The target is a putative toxin from Pseudomonadota, possibly a single domain of it.

Target sequence: MREFPEPARQDAGYQLDKVQRGQQPDDFKPMPDIGKGVEEIRVWDDSGTYRVVYTARLADAVYVLHAFQKKTQATSQRDIDLARIRYMELMRGAK

Starting nanobody, numbered sequentially along the chain: QVQLQESGGGLVQPGGSLTLSCAASGYTFSTYHMGWFRQAPGKENEGVAAISRRGGLTTYADSVKGRFTISRDNAKDTVYLRMNSLKPEDTAIYYCASRRYSGGLSPNYDYWGQGTQVTVSS

The predicted pose of the binder on its target:
């Protein structure tokens, strides 16, 4: 997320804070192809749209798996694969 | 107190054009994403167009792409919807809405106007 423009980082932070407090983000999509309990937050900015893939499955903490600018209407397979790799690493460490 | 006031609605023939305006007050307009929504009788609220804080990003419902244009003027605290090639299916009450975080066509916006009627009929 540090590569996001400042307004997009603030918006993403606001949404992740809602999730940390047990609330739903304002605009999100389930991502079952990455893993159970994985969701994608959608953030608008004047430079484009940004995505934050996260899970809150572990110990009531929110773990950001991947954050990126969307280049097309669909999330790219590369971004999905990166998020999946990090999900698997996170789940292996929690075991 | 946040106020959003739409204007510019009316009766128009098929193929005609209208431009809606939405004047905002009571908050810092330039820090909010804006959207236009519509609701026809007996139907759900539908997102029509949305625009980012400074206008760098726009999106449209498939049903209006190529016909409608959203724009904003942050010096006048106003968002616009230019509607061309109007069809009877565009008949609805049109609402402007503003949202601090996350733009788009999802109807979970923070503030809403009272609506302006657009009627497309012969």

The structures here are modeled, so every effect on binding is a prediction rather than a measurement.

The first candidate has phenylalanine in place of His33, in CDR1. Predicted affinity is essentially unchanged, and the starting design remains the incumbent. Either ring rests against the target's Trp44. Binder Ser102 gains hydrogen bonds to target Asp11 and Trp44, while binder Leu57 leaves target Gly48, so the changes may cancel.

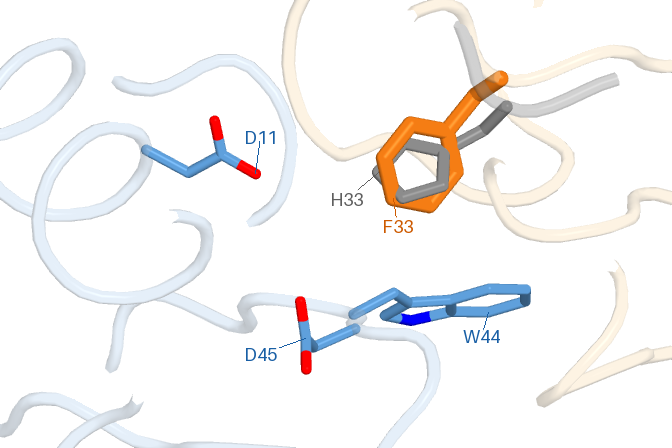
Phenylalanine in place of His33 near target Asp11, Trp44 and Asp45, with the old side chain gray, the new one orange and target residues blue. Here and below, any dashes link polar atoms that lie close in one sampled model; some don't hold up in repeat predictions, and the text doesn't count them.

Alanine in place of Gly55 (CDR2), with leucine in place of Gly104 (CDR3), scores level with the incumbent and is not kept. Ala55 preserves the backbone hydrogen bond to target Asp46. Leu104 leans on target Trp44, which the glycine only grazed, but binder Thr59 loses its contact with that ring.

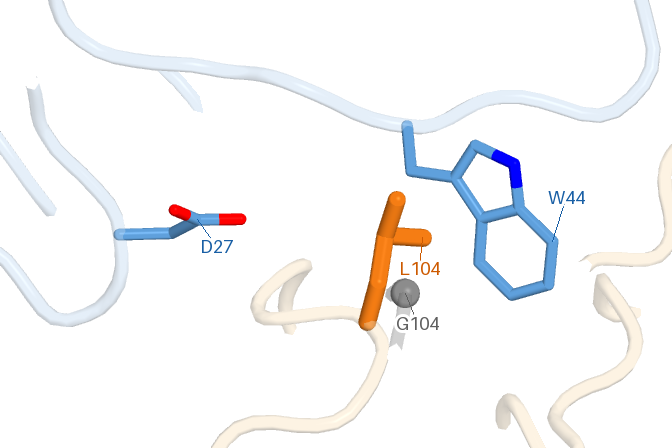
Leucine in place of Gly104, with target Asp27 and Trp44.

With asparagine in place of Ser52 and aspartate in place of Gly56, both in CDR2, predicted affinity decreases sharply. The model finds no reliable binding arrangement. Ser52 sat against target Trp44 and hydrogen-bonded to Asp46, which also bonded to the binder's Gly56 backbone. Crowding at 52 or a negative charge beside Asp46 could each be responsible.

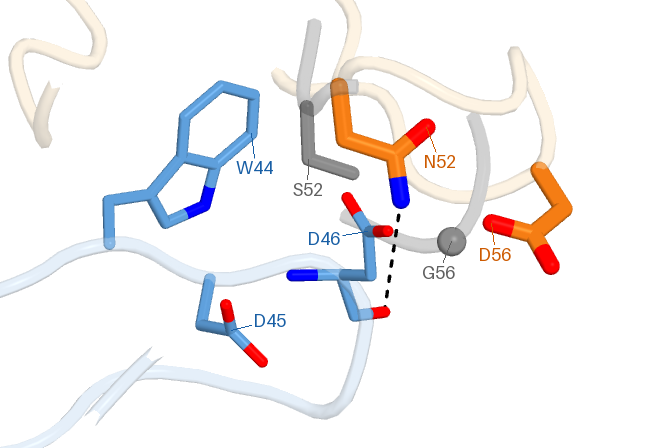
Asparagine at 52 and aspartate at 56, with target Trp44, Asp45 and Asp46.

Phenylalanine in place of Ile51 and glutamate in place of Gly55 make a much poorer predicted binder. Its placement on the target is uncertain. Ile51 hardly reached target Trp44, so a ring there might disturb CDR2 itself. Glutamate, meanwhile, puts an acid where the binder's backbone held target Asp46.

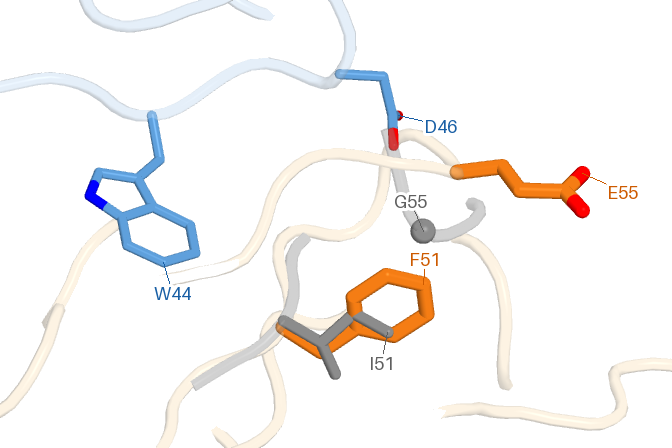
Phenylalanine at 51 and glutamate at 55, laid onto the earlier design's pose beside target Trp44 and Asp46.

The next candidate carries alanine in place of Ser52 and, in CDR3, isoleucine in place of Pro107. Predicted affinity increases, and it becomes the incumbent. Ala52 gives up serine's hydrogen bond but stays against target Trp44 and Asp46. Ile107 reaches target Asp26 and Asp27, where proline had no steady contact. Binder Arg53 adds a salt bridge to target Asp45, and binder Leu57 settles against Asp45 and Asp46. A closer fit may outweigh the lost bond, though neither mutation can be credited alone.

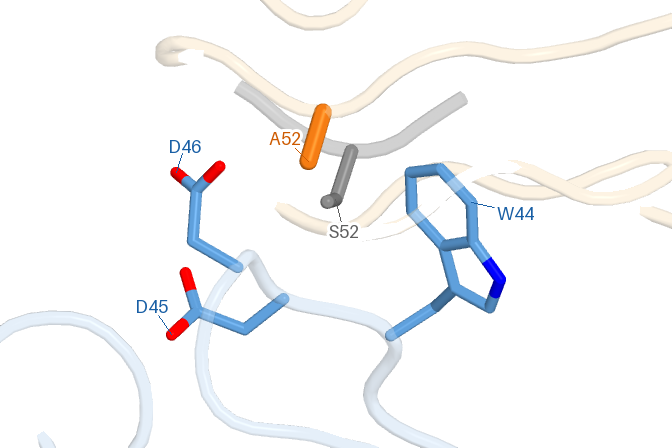
Alanine in place of Ser52, with target Trp44, Asp45 and Asp46.

Phenylalanine in place of Leu57 (CDR2), plus asparagine in place of Gly104, leaves predicted affinity about where it was. Phe57 keeps target Trp44 and trades Asp45, Asp46 and Gly48 for Thr49. Asn104 bonds to the target's Asp26 backbone and touches Asp27. However, binder Thr59 and Gly103 lose hydrogen bonds to target Trp44, and the new salt bridge to Asp45 goes. The incumbent stays.

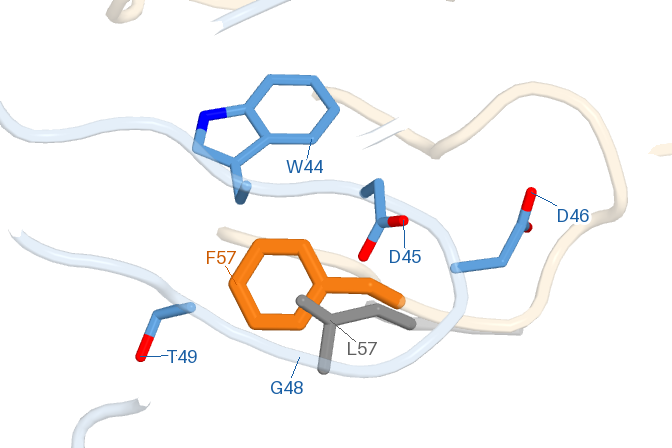
Phenylalanine in place of Leu57, with target Trp44, Asp45, Asp46, Gly48 and Thr49.

Proline in place of Gly55, combined with phenylalanine in place of Tyr101 (CDR3), scores far below the incumbent. No dependable complex emerges. Proline lacks a backbone NH and restricts the loop, plausibly spoiling the bond to target Asp46. Tyr101 lay against Asp11 and Tyr14 on a target helix, and the loss of its hydroxyl may also matter.

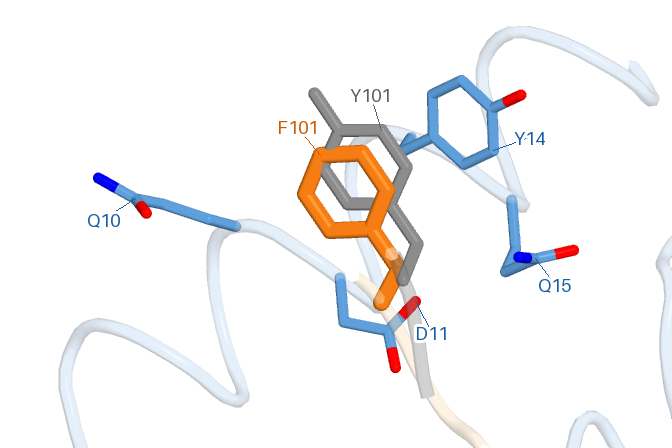
Phenylalanine in place of Tyr101, with target Gln10, Asp11, Tyr14 and Gln15.

Lysine in place of Ile107 is an equally good predicted binder and is not adopted. Despite its positive charge, it forms no lasting contact with target Asp26 or Asp27, both of which isoleucine touched. Binder Asn108 meets Asp26 instead. Isoleucine's contacts appear dispensable, hinting that Ala52 mattered more in the earlier gain.

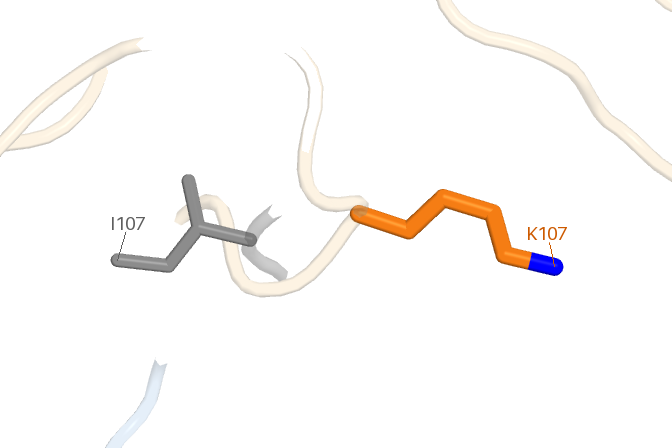
Lysine in place of Ile107, with the old binder laid onto the new pose and no target residue close enough to draw.

With alanine in place of Arg53, in CDR2, predicted affinity holds steady and the incumbent stands. The salt bridges to target Asp11 and Asp45 disappear, and alanine merely brushes Asp46. Hydrogen bonds rearrange elsewhere, with binder Ser102 shifting from target Trp44 to Gln15. Salt bridges often yield little once the cost of shedding water is paid, which may apply here.

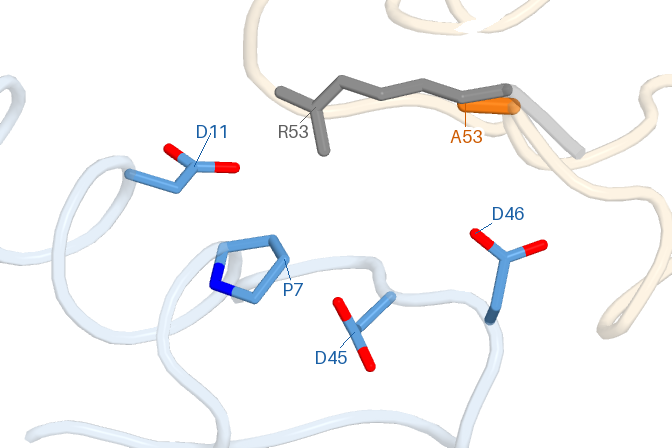
Alanine in place of Arg53, with target Pro7, Asp11, Asp45 and Asp46.

Glutamate in place of Ala52 and tyrosine in place of Ser106 (CDR3) decrease predicted affinity steeply. The binder has no well-defined position. Glutamate brings bulk and negative charge to the space alanine filled beside target Trp44 and Asp46, a likely mismatch. Ser106 only skimmed target Asp27, and tyrosine's share of the loss is unknown.

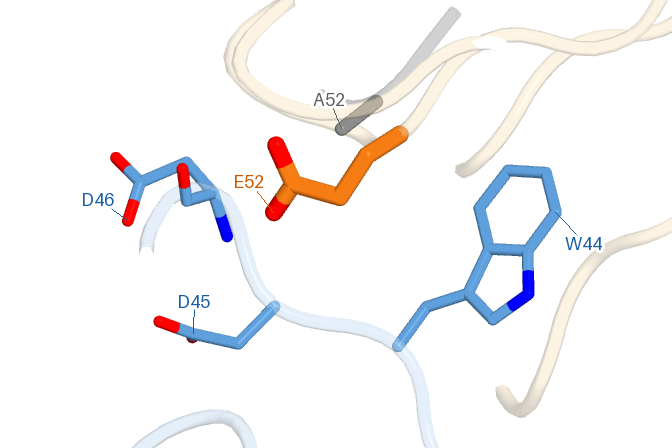
Glutamate in place of Ala52, with target Trp44, Asp45 and Asp46.

Lysine in place of both Arg54 (CDR2) and Arg99 (CDR3) gives a better predicted binder, and both mutations are carried forward. Lys54 retains the contact and backbone hydrogen bond with target Asp46. Lys99 keeps the salt bridge to target Asp26 and now also nestles against it, as binder Ile107 withdraws from that residue. Binder His33 gains a hydrogen bond to target Asp11, while binder Gly103 loses one to Trp44. Lysine's slimmer tip may fit these acidic loops better, but the two effects are not separated.

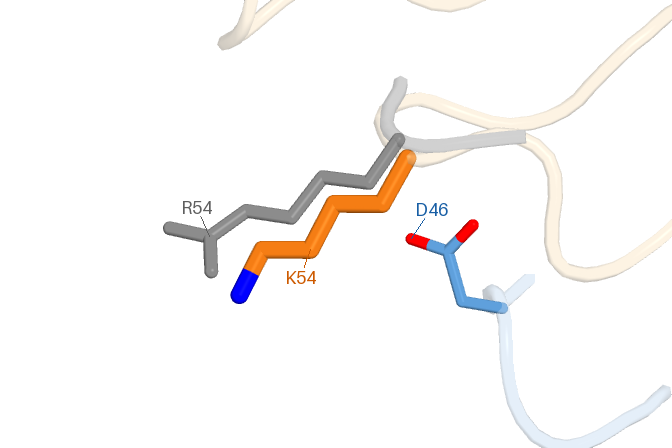
Lysine in place of Arg54, with target Asp46.

Proline in place of Gly56 scores well below the incumbent, a large predicted loss. The backbone hydrogen bond to target Asp46 vanishes, as expected for a residue with no NH to donate. Binder Leu57 pulls away from target Asp45 and Asp46, and binder His33 releases target Asp11. A new bond from the binder's Arg53 backbone to Asp46 apparently cannot compensate.

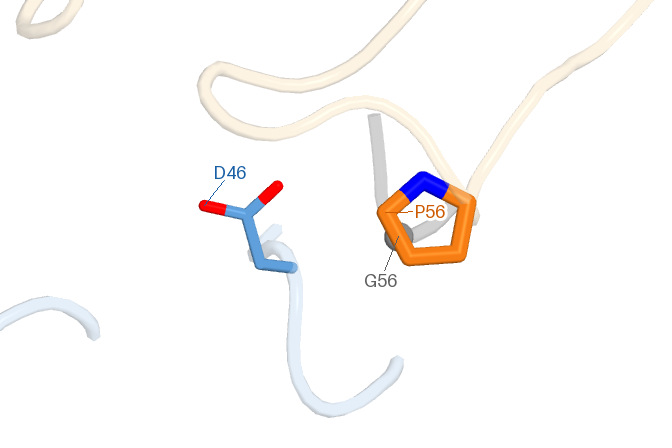
Proline in place of Gly56, with target Asp46.

A candidate with proline in place of Thr58 (CDR2) and aspartate in place of Gly103 (CDR3) is a far poorer predicted binder. The model cannot place it with confidence. Thr58 only grazed target Trp44, and Gly103 lightly met Asp27 and Trp44. Proline could distort the binder's backbone, while aspartate could crowd Trp44 or repel Asp27.

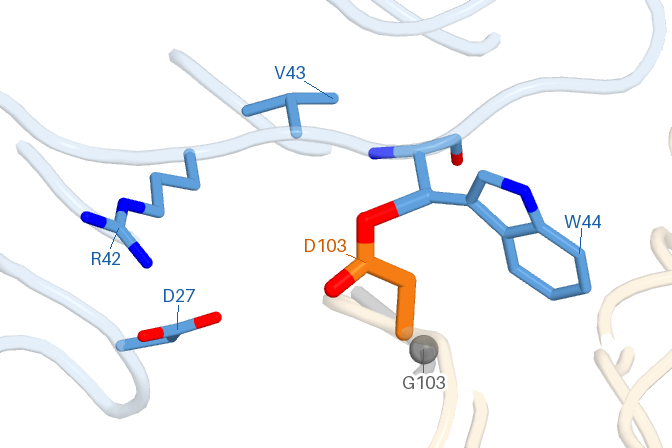
Aspartate in place of Gly103, with target Asp27, Arg42, Val43 and Trp44.

Predicted affinity decreases with isoleucine in place of Gly104. The new side chain presses against target Trp44 and binder Asn108 bonds to target Asp26, while binder Leu57 loses target Asp46. These contacts do not clearly explain the drop. Leucine and asparagine were tolerated here in paired mutations, so isoleucine's branching next to the backbone may be the difficulty.

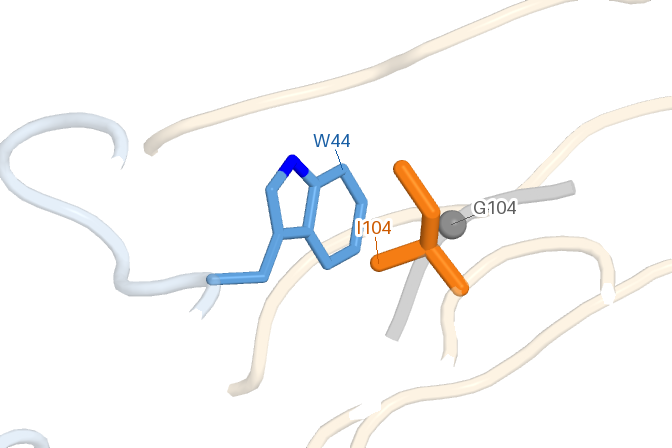
Isoleucine in place of Gly104, with target Trp44.

Isoleucine in place of Gly103 scores far below the incumbent. As with the candidate carrying aspartate here, no convincing complex forms. This mutation is alone and uncharged, suggesting that the spot beside target Trp44 lacks room for a sizable side chain or needs glycine's flexibility.

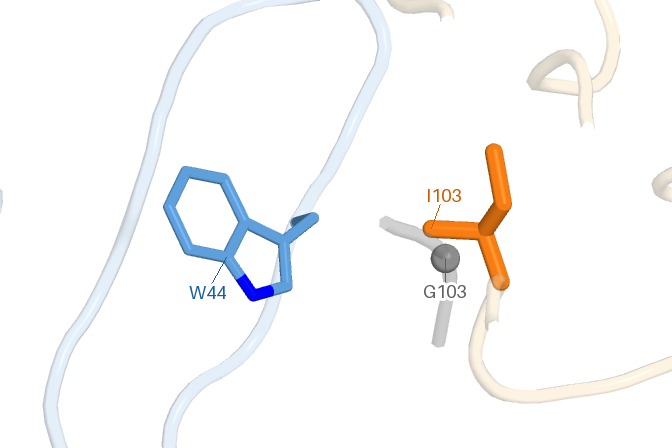
Isoleucine in place of Gly103, with target Trp44.

With glutamate in place of Ala52 and threonine in place of Gly55, predicted affinity decreases greatly. The binding arrangement is again unresolved. Both candidates with Glu52 fare this way, consistent with a tight space beside target Trp44 and Asp46. Threonine could also strain the turn whose backbone holds Asp46.

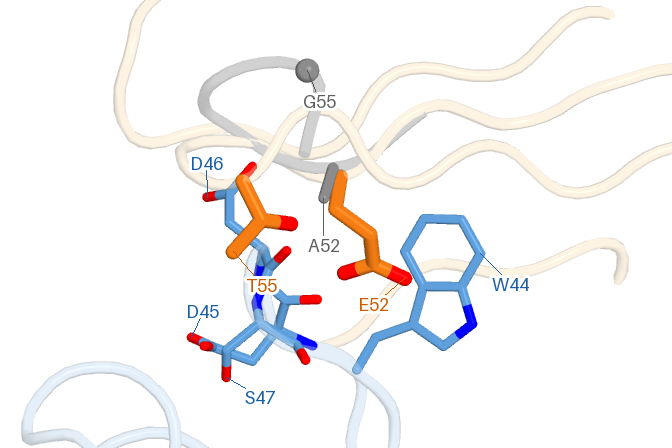
Glutamate at 52 and threonine at 55, laid onto the earlier design's pose beside target Trp44, Asp45, Asp46 and Ser47.

Phenylalanine in place of His33 returns, now on the current incumbent. Predicted affinity increases, and the mutation is kept. Phe33 stays against target Trp44 but gives up histidine's hydrogen bond to Asp11, and binder Leu57 loses target Asp46. The contacts alone do not explain the gain. A less polar ring may suit Trp44 better now that Ala52 also lies against it. The same mutation was neutral in the starting design, so its value depends on the rest of the sequence.

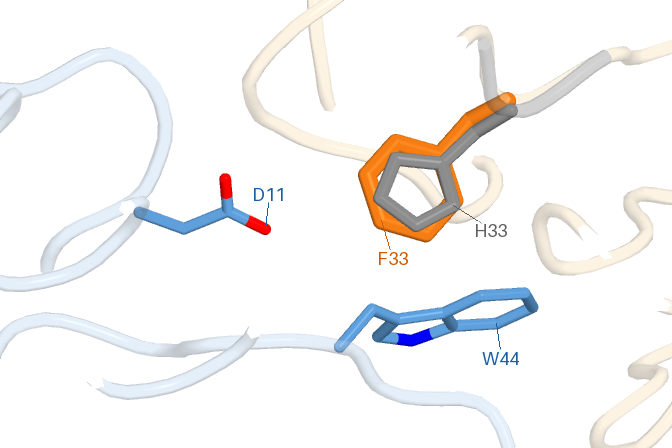
Phenylalanine in place of His33, with target Asp11 and Trp44.

This incumbent is the best design overall, carrying Phe33, Ala52, Lys54, Lys99 and Ile107. It is a far better predicted binder than the start, with a moderately confident modeled interface.

Final sequence: QVQLQESGGGLVQPGGSLTLSCAASGYTFSTYFMGWFRQAPGKENEGVAAIARKGGLTTYADSVKGRFTISRDNAKDTVYLRMNSLKPEDTAIYYCASKRYSGGLSINYDYWGQGTQVTVSS

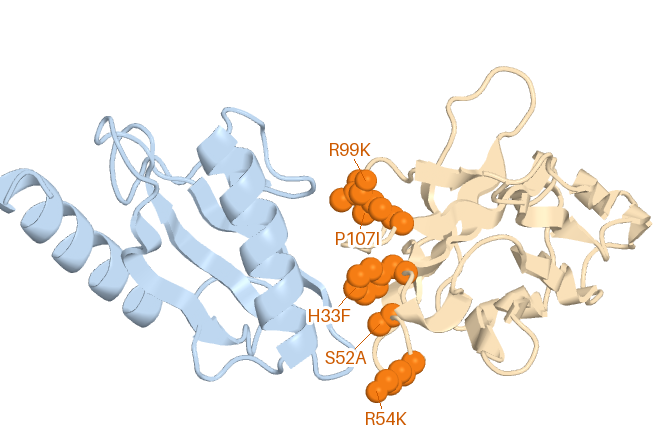
The whole final complex, with the target pale blue, the binder pale orange and side chains that differ from the start as orange spheres.

The predictions favor a binder that surrounds the target's strand residue Trp44 with a largely nonpolar surface, here Phe33, Ala50, Ala52, Leu57 and Thr59. Position 52 seems best kept small. The target's Asp46 is held by the backbone of binder Lys54, Gly55 and Gly56, which favors glycine at 56 and glycine or alanine at 55. In CDR3, Lys99 supplies a positive charge for target Asp26, Tyr101 meets the helix at Tyr14 and Gln15, and position 103 is best left as glycine. The binder's Arg53 salt bridge and Ile107 contact appear optional.

The predictions argue against proline at binder position 56 and isoleucine at 103 or 104. Larger residues at 52, proline at 55 or 58, and acidic side chains facing the target's aspartates also look unfavorable, though that evidence comes only from paired mutations.